Client: The site on this Microbacterium HNH endonuclease signature motif containing protein mixes charged side chains with prolines and aromatic rings, mostly on loops. How can a nanobody cover the greasy parts while satisfying the charges?

The target sequence, possibly one domain of the protein, is: MLSPRNRGDSSATRRASMSSAIPAKVRRAVAERSGGQCERCFSAGPLELHHRKFRSRGGKHTVENLVALCGWGNHTGCHGKAHTDGDGGWSVHSWDNPRHIPVRDDAGRLWWLLPNATRQEVTEPPF

The starting nanobody is: DVQLVESGGGLVQPGGSLRLSCAASESILSRYVIAWYRQGPGEQRELVAVIFTGGSTYYADSVKGRFTISRDNAKNMVYLLMSNLRPEDTAVYYCNRLVPDPWGQGTQVTVSS

Co-folded model of the target and the binder:
């Protein structure tokens, strides 16, 4: 009689310091896409969700807009970099549609972040 | 709508260089991620290089180390400097924003002795 009682119940899944009100389904989808690694540098470790288009710029709680990044409280790691210098698609402008702006990872690959919560390497025209 | 116009193509010998230009009808190229694509004879159009608004770049493996994408915001231009050209680089080259826009006419690059 085993139950899923004490796995996946870490308080980290409900971090609210930067992304309160993100629907649980969206949080899980982004975590699954990331595979437990920072989507920029692939570091395994605590990850936070980052809105590429900031909420203040009209960014939504969508899998195309959210990325899992290492670092803490938008001050360190790739999360901190996205706030201080988010070039390469890790932060985008108010006029951008995140679905149309790929991310460039630290290995130099480009990725579309798709509405079905997957990522697709950009090797052909996106349209 | 923004219209992008490619220019600077031509015939060049292997090992040679060309600089392609991407101009816009309005002074807005600094606001967009800009990409160069190419389409060789009988081939699908492929991504060559990307420049983000803050200056980060991407290059396809086939052109890394030989091509350089750059942006001059004062002139509202994006460039593709192609060095050490090979016959396999023969293609029509296009610039486009990474948004669903119509393709321009492109500029032909032919690398042949």
């Amino acid at each position: 009689m085993l139950s899923p009682r004490n796995r996946g119940d870490s308080s980290a899944t409900r971090r609210a310091s930067m992304s309160s009100a993100i629907p649980a389904k969206v949080r899980r989808a982004v975590a699954e896409r990331s595979g437990g690694q920072c989507e920029r540098c692939f570091s395994a470790g605590p990850l936070e969700l980052h809105h590429r288009k900031f909420r203040s710029r009209g960014g939504k709680h969508t899998v195309e807009n959210l990325v899992a990044l290492c670092g803490w409280g938008n001050h360190t790691g790739c999360h901190g970099k996205a706030h201080t210098d988010g070039d390469g698609g890790w932060s985008v402008h108010s006029w951008d549609n995140p679905r149309h702006i790929p991310v460039r990872d630290d290995a130099g690959r480009l990725w579309w972040l798709l509405p079905n919560a997957t990522r697709q390497e950009v090797t052909e025209p996106p349209f | 709508d923004v219209q992008l116009v490619e220019s600077g193509g031509g015939l060049v010998q292997p090992g040679g260089s060309l600089r392609l230009s991407c101009a816009a009808s309005e002074s807005i190229l600094s606001r967009y991620v800009i990409a160069w694509y190419r389409q060789g004879p009988g081939e699908q159009r492929e991504l060559v290089a990307v420049i983000f608004t803050g200056g980060s770049t991407y290059y396809a493996d086939s052109v890394k180390g030989r091509f350089t994408i750059s942006r001059d915001n004062a002139k509202n231009m994006v460039y593709l400097l192609m060095s050490n050209l090979r016959p396999e680089d023969t293609a029509v080259y296009y610039c486009n924003r990474l948004v669903p826009d119509p393709w321009g006419q492109g500029t032909q690059v032919t690398v042949s002795s």

Consultant: That depends on where each side chain lands. All structures and binding effects here are inferred by computation, not observed. Numbering runs sequentially along each chain, without an antibody scheme.

At the start, the binder's CDR1 touches the target's Trp95. CDR2 hydrogen-bonds to the target's Asp87 and Arg104 and covers its Leu110. CDR3 and the framework meet the target's Pro102 and its tail, from Val122 to Phe127.

Client: What happens with the binder's Gly54 to Tyr in CDR2 and Val99 to Phe in CDR3?

Consultant: The design ranks far worse, with no reliable binding arrangement. Gly54 had a backbone hydrogen bond to the target's Asp87, while Val99 only grazed its His100 and Phe127. Either new ring might crowd the interface.

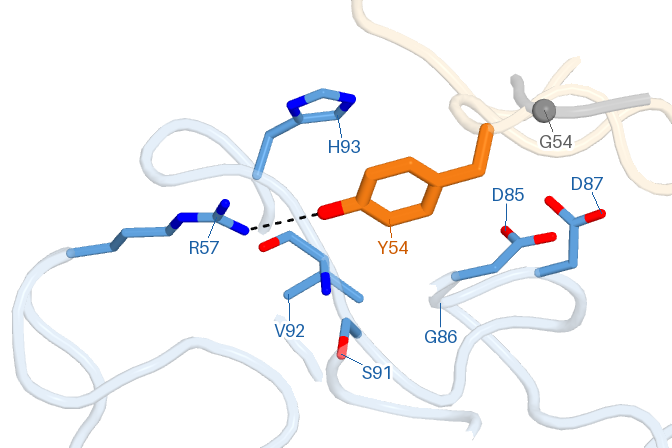
Gly54 to Tyr near the target's Asp87 and His93, with old side chains in gray, new ones in orange and target residues in blue. Here and below, any dashes link polar atoms that lie close in one sampled model; the discussion ignores those that don't recur across predictions.

Client: What about Ser56 to Asp in CDR2, with Leu98 to Ile in CDR3?

Consultant: The modelled interface improves, and this becomes the working design. Asp56 keeps serine's backbone hydrogen bond to the target's Asp87, loses its other bond there, and forms a salt bridge with the target's Arg104. That attraction may offset having Asp87's negative charge close by. Ile98 retains the target's Pro102 and adds Trp112, while neighboring Val99 settles against Trp112 and Phe127. Either swap could be responsible.

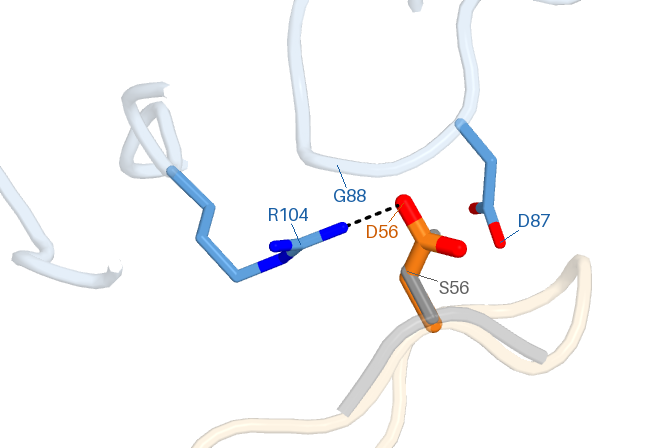
Ser56 to Asp beside the target's Asp87, Gly88 and Arg104.

Client: Suppose we combine Tyr32 to Phe in CDR1 with Asp56 to Ser.

Consultant: That is expected to hurt. Neither ring at 32 has a steady target contact. Serine gives up the salt bridge to the target's Arg104, and Val99 loses its hold on the target's Trp112 and Phe127. The missing bridge is a plausible cause, though not isolated. Asp56 stays.

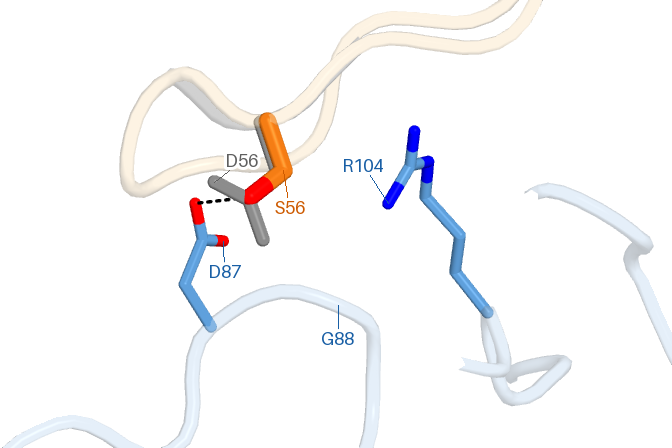
Asp56 to Ser, with the target's Asp87, Gly88 and Arg104.

Client: How do Gly54 to Phe and Val99 to Met fare?

Consultant: They rank much worse, and the binder's placement becomes uncertain. In the working design, Gly54 bonds to the target's Asp87 and Val99 lies against its His100, Trp112, Pro126 and Phe127. A ring at 54 again accompanies a loss, but both positions changed.

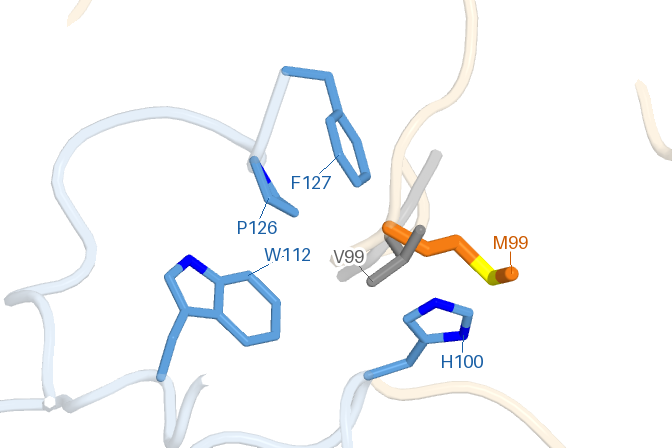
Val99 to Met among the target's His100, Trp112, Pro126 and Phe127.

Client: And Arg31 to Gly alone, in CDR1?

Consultant: This is predicted to diminish binding sharply, leaving no dependable pose. Arg31 rested against the target's Trp95 and hydrogen-bonded to it through the backbone. Glycine could still make that bond, so the lost side chain or a floppier loop probably matters.

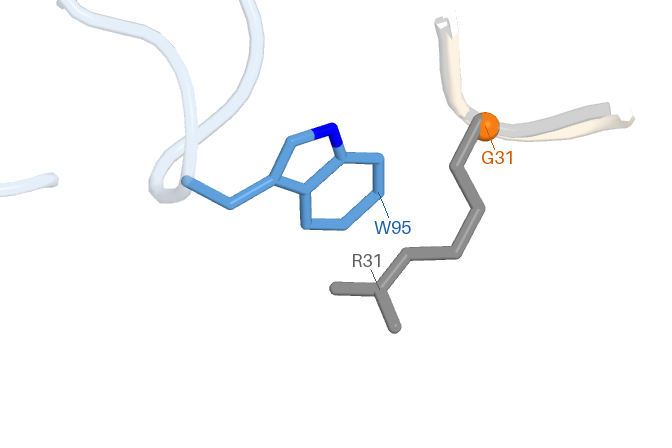
Arg31 to Gly by the target's Trp95, with the variant laid onto the earlier pose.

Client: Within CDR2, what about Gly55 to Asn and Thr57 to Lys?

Consultant: The pair is expected to help, and both join the working design. Asn55 keeps the backbone bond to the target's Asp87. Thr57 had been only brushing the target's Arg104, whereas Lys57 makes a backbone hydrogen bond to it. The close approach of like charges between the binder's Asp56 and the target's Asp87 also disappears. I infer a better-seated loop, without crediting either swap alone.

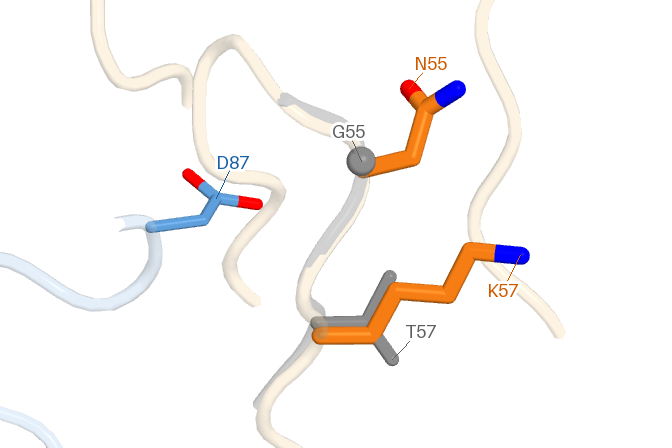
Gly55 to Asn and Thr57 to Lys, with the target's Asp87.

Client: What does Gly54 to Glu do by itself?

Consultant: The modelled interface deteriorates greatly. Glutamate keeps the backbone bond to the target's Asp87, leans against that residue and adds a hydrogen bond to its His93, so the contacts alone don't explain the loss. Charge repulsion is possible, but the results with uncharged rings also fit a loop that needs glycine's small size or backbone freedom.

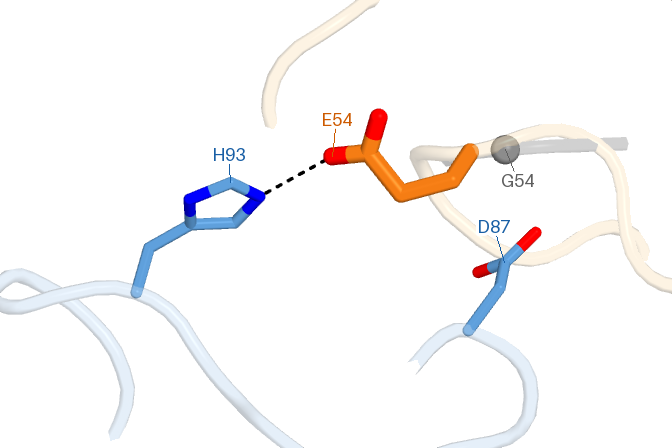
Gly54 to Glu beside the target's Asp87 and His93.

Client: Take Tyr58 to Arg in CDR2, together with Val99 to Asn.

Consultant: The design ranks far worse and adopts a different pose. Tyr58 covered the target's Leu110, but arginine finds no steady partner. Asn99 leaves valine's largely aromatic surroundings and merely skims the target's Arg104 and Leu110. Both swaps put polar groups where nonpolar contact was, a likely cost.

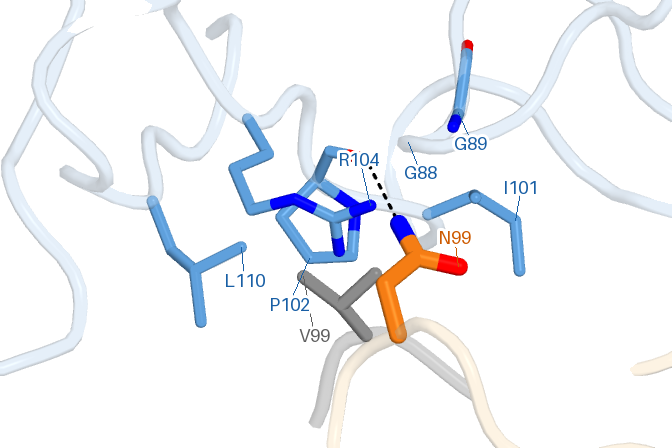
Val99 to Asn near the target's Pro102, Arg104 and Leu110, with the old binder laid onto the new pose.

Client: In CDR1, what about Arg31 to Ile with Val33 to Phe?

Consultant: Predicted binding diminishes steeply, and no convincing complex emerges. Arg31 lay along the target's Trp95, and Val33 lightly touched its Ile101. Branched isoleucine may match the tryptophan poorly, or phenylalanine may lack room.

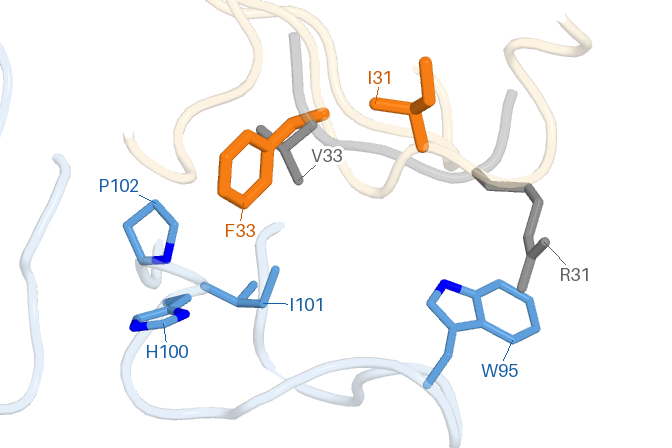
Arg31 to Ile and Val33 to Phe, laid onto the earlier pose near the target's Trp95 and Ile101.

Client: And Phe52 to Asp with Asp56 to Pro, both in CDR2?

Consultant: They are expected to hurt badly, with the pose left unresolved. Phe52 covered the target's Gly88, Arg104 and Leu110, a surface that a small acid is ill suited to cover. Proline, meanwhile, cannot replace Asp56's salt bridge to Arg104.

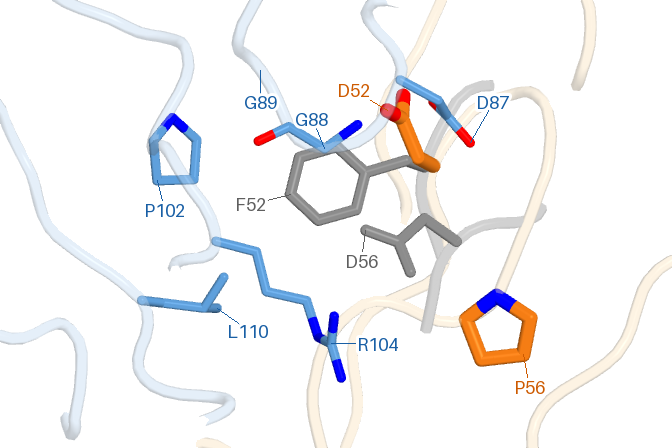
Phe52 to Asp and Asp56 to Pro, laid onto the earlier pose near the target's Asp87, Arg104 and Leu110.

Client: What if Arg31 to Gly comes with Thr53 to Ile in CDR2?

Consultant: It ranks far worse and cannot be placed reliably. Isoleucine lacks the hydroxyl of Thr53, which hydrogen-bonded to the target's His93. But removing Arg31's side chain from the target's Trp95 was already costly alone, so we learn little about 53.

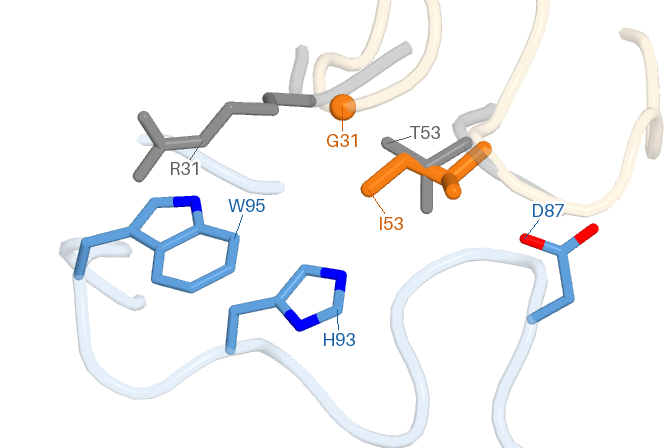
Thr53 to Ile and Arg31 to Gly, with the target's Asp87, His93 and Trp95.

Client: How about Ile98 to Pro?

Consultant: A large deterioration follows in the modelled interface, which has no settled arrangement. Ile98 nestled against the target's Pro102 and Trp112. Proline is also nonpolar, but it reaches less far and restricts the backbone, possibly reshaping CDR3.

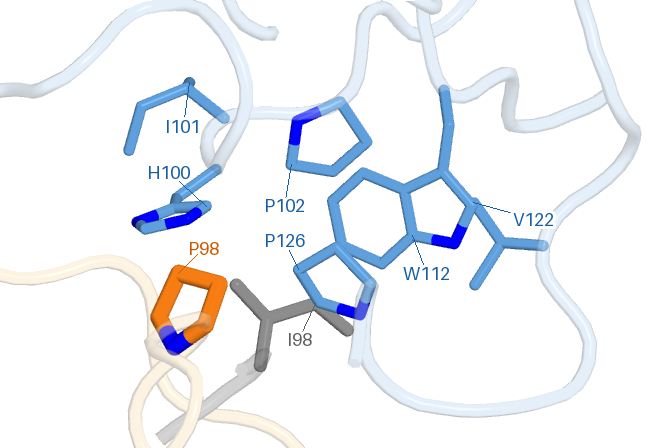
Ile98 to Pro near the target's Pro102 and Trp112.

Client: Consider Gly54 to Lys with Tyr58 to Arg.

Consultant: That ranks much worse, without a trustworthy pose. Gly54 bonded to the target's Asp87, and Tyr58 lay on its Leu110. A positive charge might seem apt near Asp87, yet designs with acidic, basic and aromatic residues at 54 have all lost ground. Removing the tyrosine ring may contribute too.

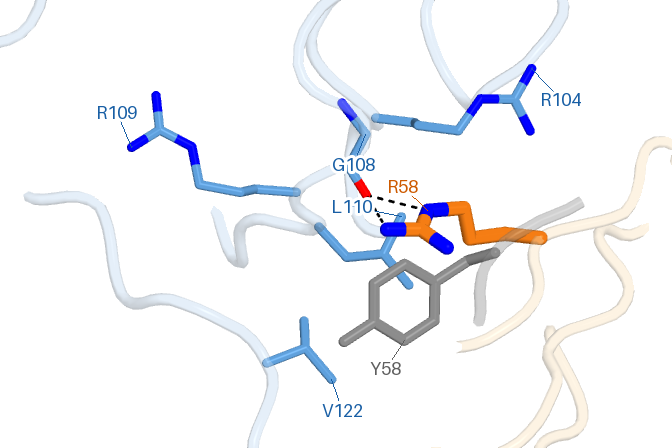
Tyr58 to Arg near the target's Arg104, Gly108 and Leu110.

Client: What comes of Arg31 to Met and Ile98 to Arg?

Consultant: They are predicted to diminish binding greatly, and how the chains meet is unclear. Methionine offers length but no charge at the target's Trp95. Arginine brings charge to where Ile98 met the target's nonpolar Pro102 and Trp112. Either could be the problem.

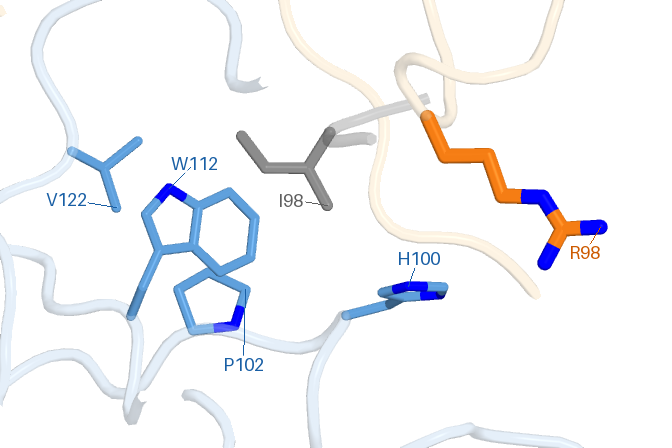
Ile98 to Arg, laid onto the earlier pose near the target's Pro102 and Trp112.

Client: And Arg31 to Thr with Pro100 to Arg in CDR3?

Consultant: The modelled interface deteriorates markedly as the pose shifts. Thr31 still touches the target's Trp95 but loses the backbone bond. The binder's Pro100 sat against the target's Pro126, whereas arginine holds nothing steadily. Thr53's bond to the target's His93 goes too, suggesting the disturbance spreads beyond the swapped residues.

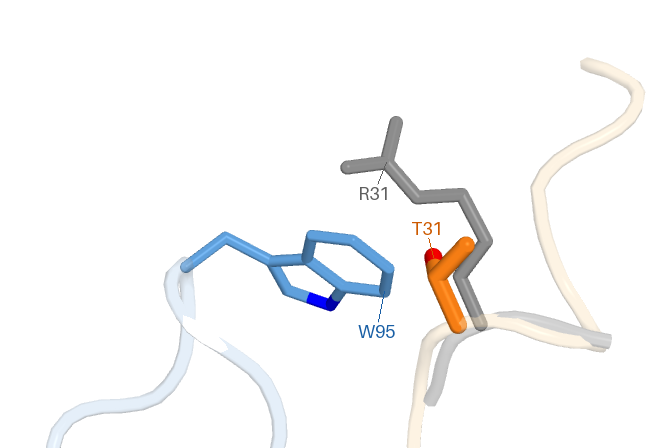
Arg31 to Thr beside the target's Trp95.

Client: What about Val99 to Trp alone?

Consultant: It is predicted to boost binding greatly and enters the working design. Tryptophan keeps valine's contacts with the target's His100, Trp112, Pro126 and Phe127, reaches the target's Arg99, and hydrogen-bonds to His100. Its broad ring system, with an NH donor, seems suited to this aromatic but partly polar patch. The earlier phenylalanine and methionine both came with swaps at Gly54, so they never showed that 99 lacks room.

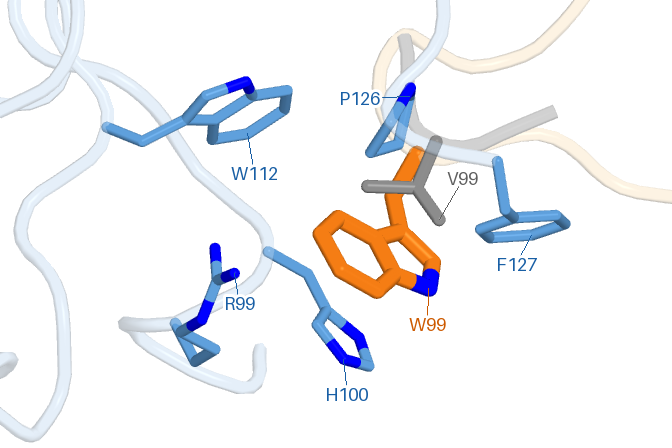
Val99 to Trp among the target's Arg99, His100, Trp112, Pro126 and Phe127.

Client: How does Phe52 to Leu fare?

Consultant: It ranks far worse, and no pose is well supported. Phe52 spanned the target's Gly88, Gly89, Arg104 and Leu110. A flat ring can lie close to glycine backbone and along arginine, so being hydrophobic is apparently not enough.

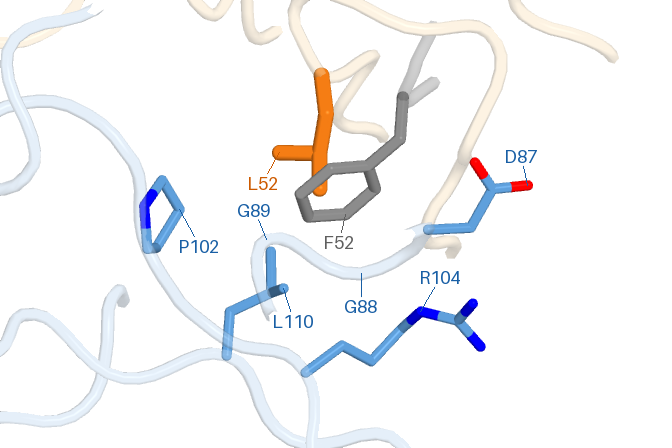
Phe52 to Leu near the target's Gly88, Gly89, Arg104 and Leu110.

Client: And Arg31 to Lys with Phe52 to Ile?

Consultant: Expect them to hurt severely, with the binder's position again in doubt. Lysine keeps the charge near the target's Trp95 but lacks arginine's flat tip. Isoleucine, like leucine, removes the ring from the target's Arg104 and Leu110. That might suffice, so lysine's own effect is unknown.

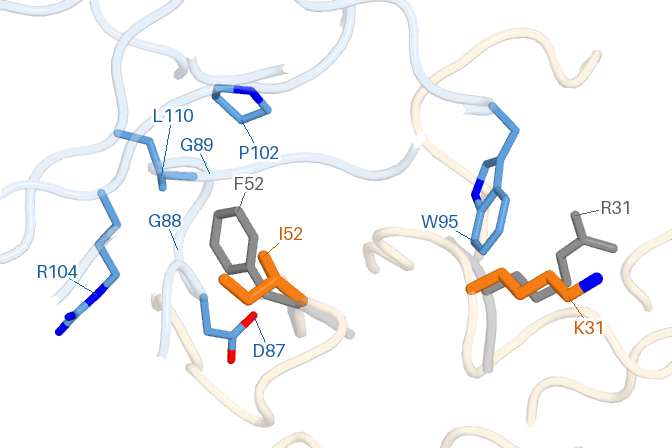
Arg31 to Lys and Phe52 to Ile, laid onto the earlier pose near the target's Trp95, Arg104 and Leu110.

Client: What does Asp56 to Pro do on its own?

Consultant: The design ranks much worse. Proline still touches the target's Asp87 and Gly88, but loses the backbone bond to Asp87 and the salt bridge to Arg104. Nearby, Phe52 loses the target's Gly89 and Thr53 its bond to His93. With neither a backbone NH nor a charge, proline probably unsettles the surrounding loop.

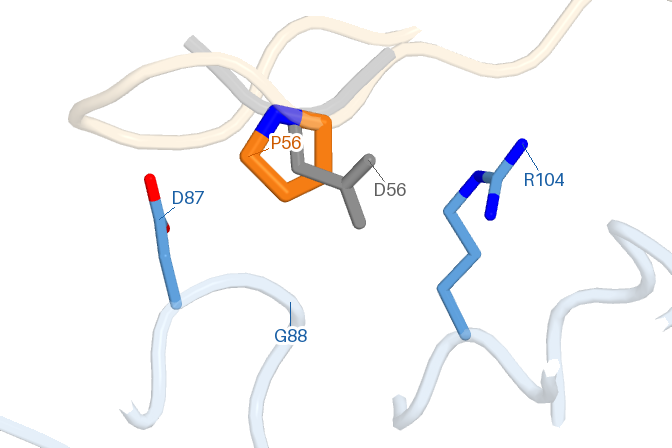
Asp56 to Pro, with the target's Asp87, Gly88 and Arg104.

Client: Which design is best overall?

Consultant: The one carrying Gly55 to Asn, Ser56 to Asp, Thr57 to Lys, Leu98 to Ile and Val99 to Trp. It ranks far better than the start, and its interface is confidently predicted.

Its sequence is: DVQLVESGGGLVQPGGSLRLSCAASESILSRYVIAWYRQGPGEQRELVAVIFTGNDKYYADSVKGRFTISRDNAKNMVYLLMSNLRPEDTAVYYCNRIWPDPWGQGTQVTVSS

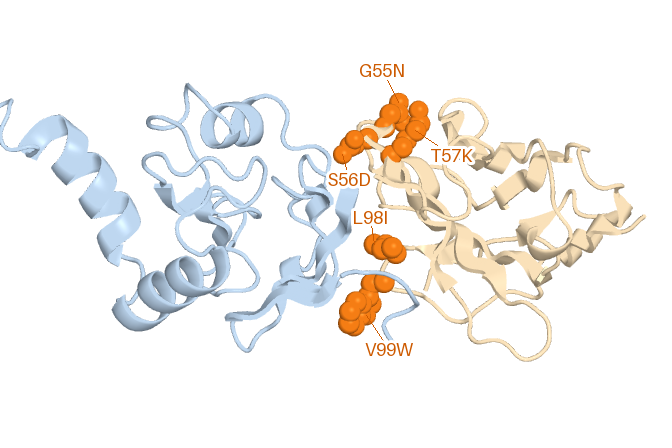
The final complex, with the target pale blue, the binder pale orange and side chains differing from the start as orange spheres.

Client: So what does this target want from a binder?

Consultant: In CDR3, the predictions favor tryptophan at 99 against the target's His100, Trp112 and Phe127, the clearest single gain. It sits between nonpolar Ile98 and Pro100, while framework Tyr37, Arg45, Leu47 and Trp103 hold the target's tail.

In CDR2, they favor backbone bonds to the target's Asp87 and Arg104, with glycine at 54 and aspartate at 56 for the salt bridge. Phe52 and Tyr58 supply rings over the target's Leu110, and Thr53 bonds to its His93. In CDR1, they favor keeping Arg31 against the target's Trp95.

They argue against side chains at 54, losing the ring at 52, glycine at 31, and proline at 56 or 98. Charged residues at 58, 98 and 100 also look unfavorable, though that evidence comes only from paired swaps.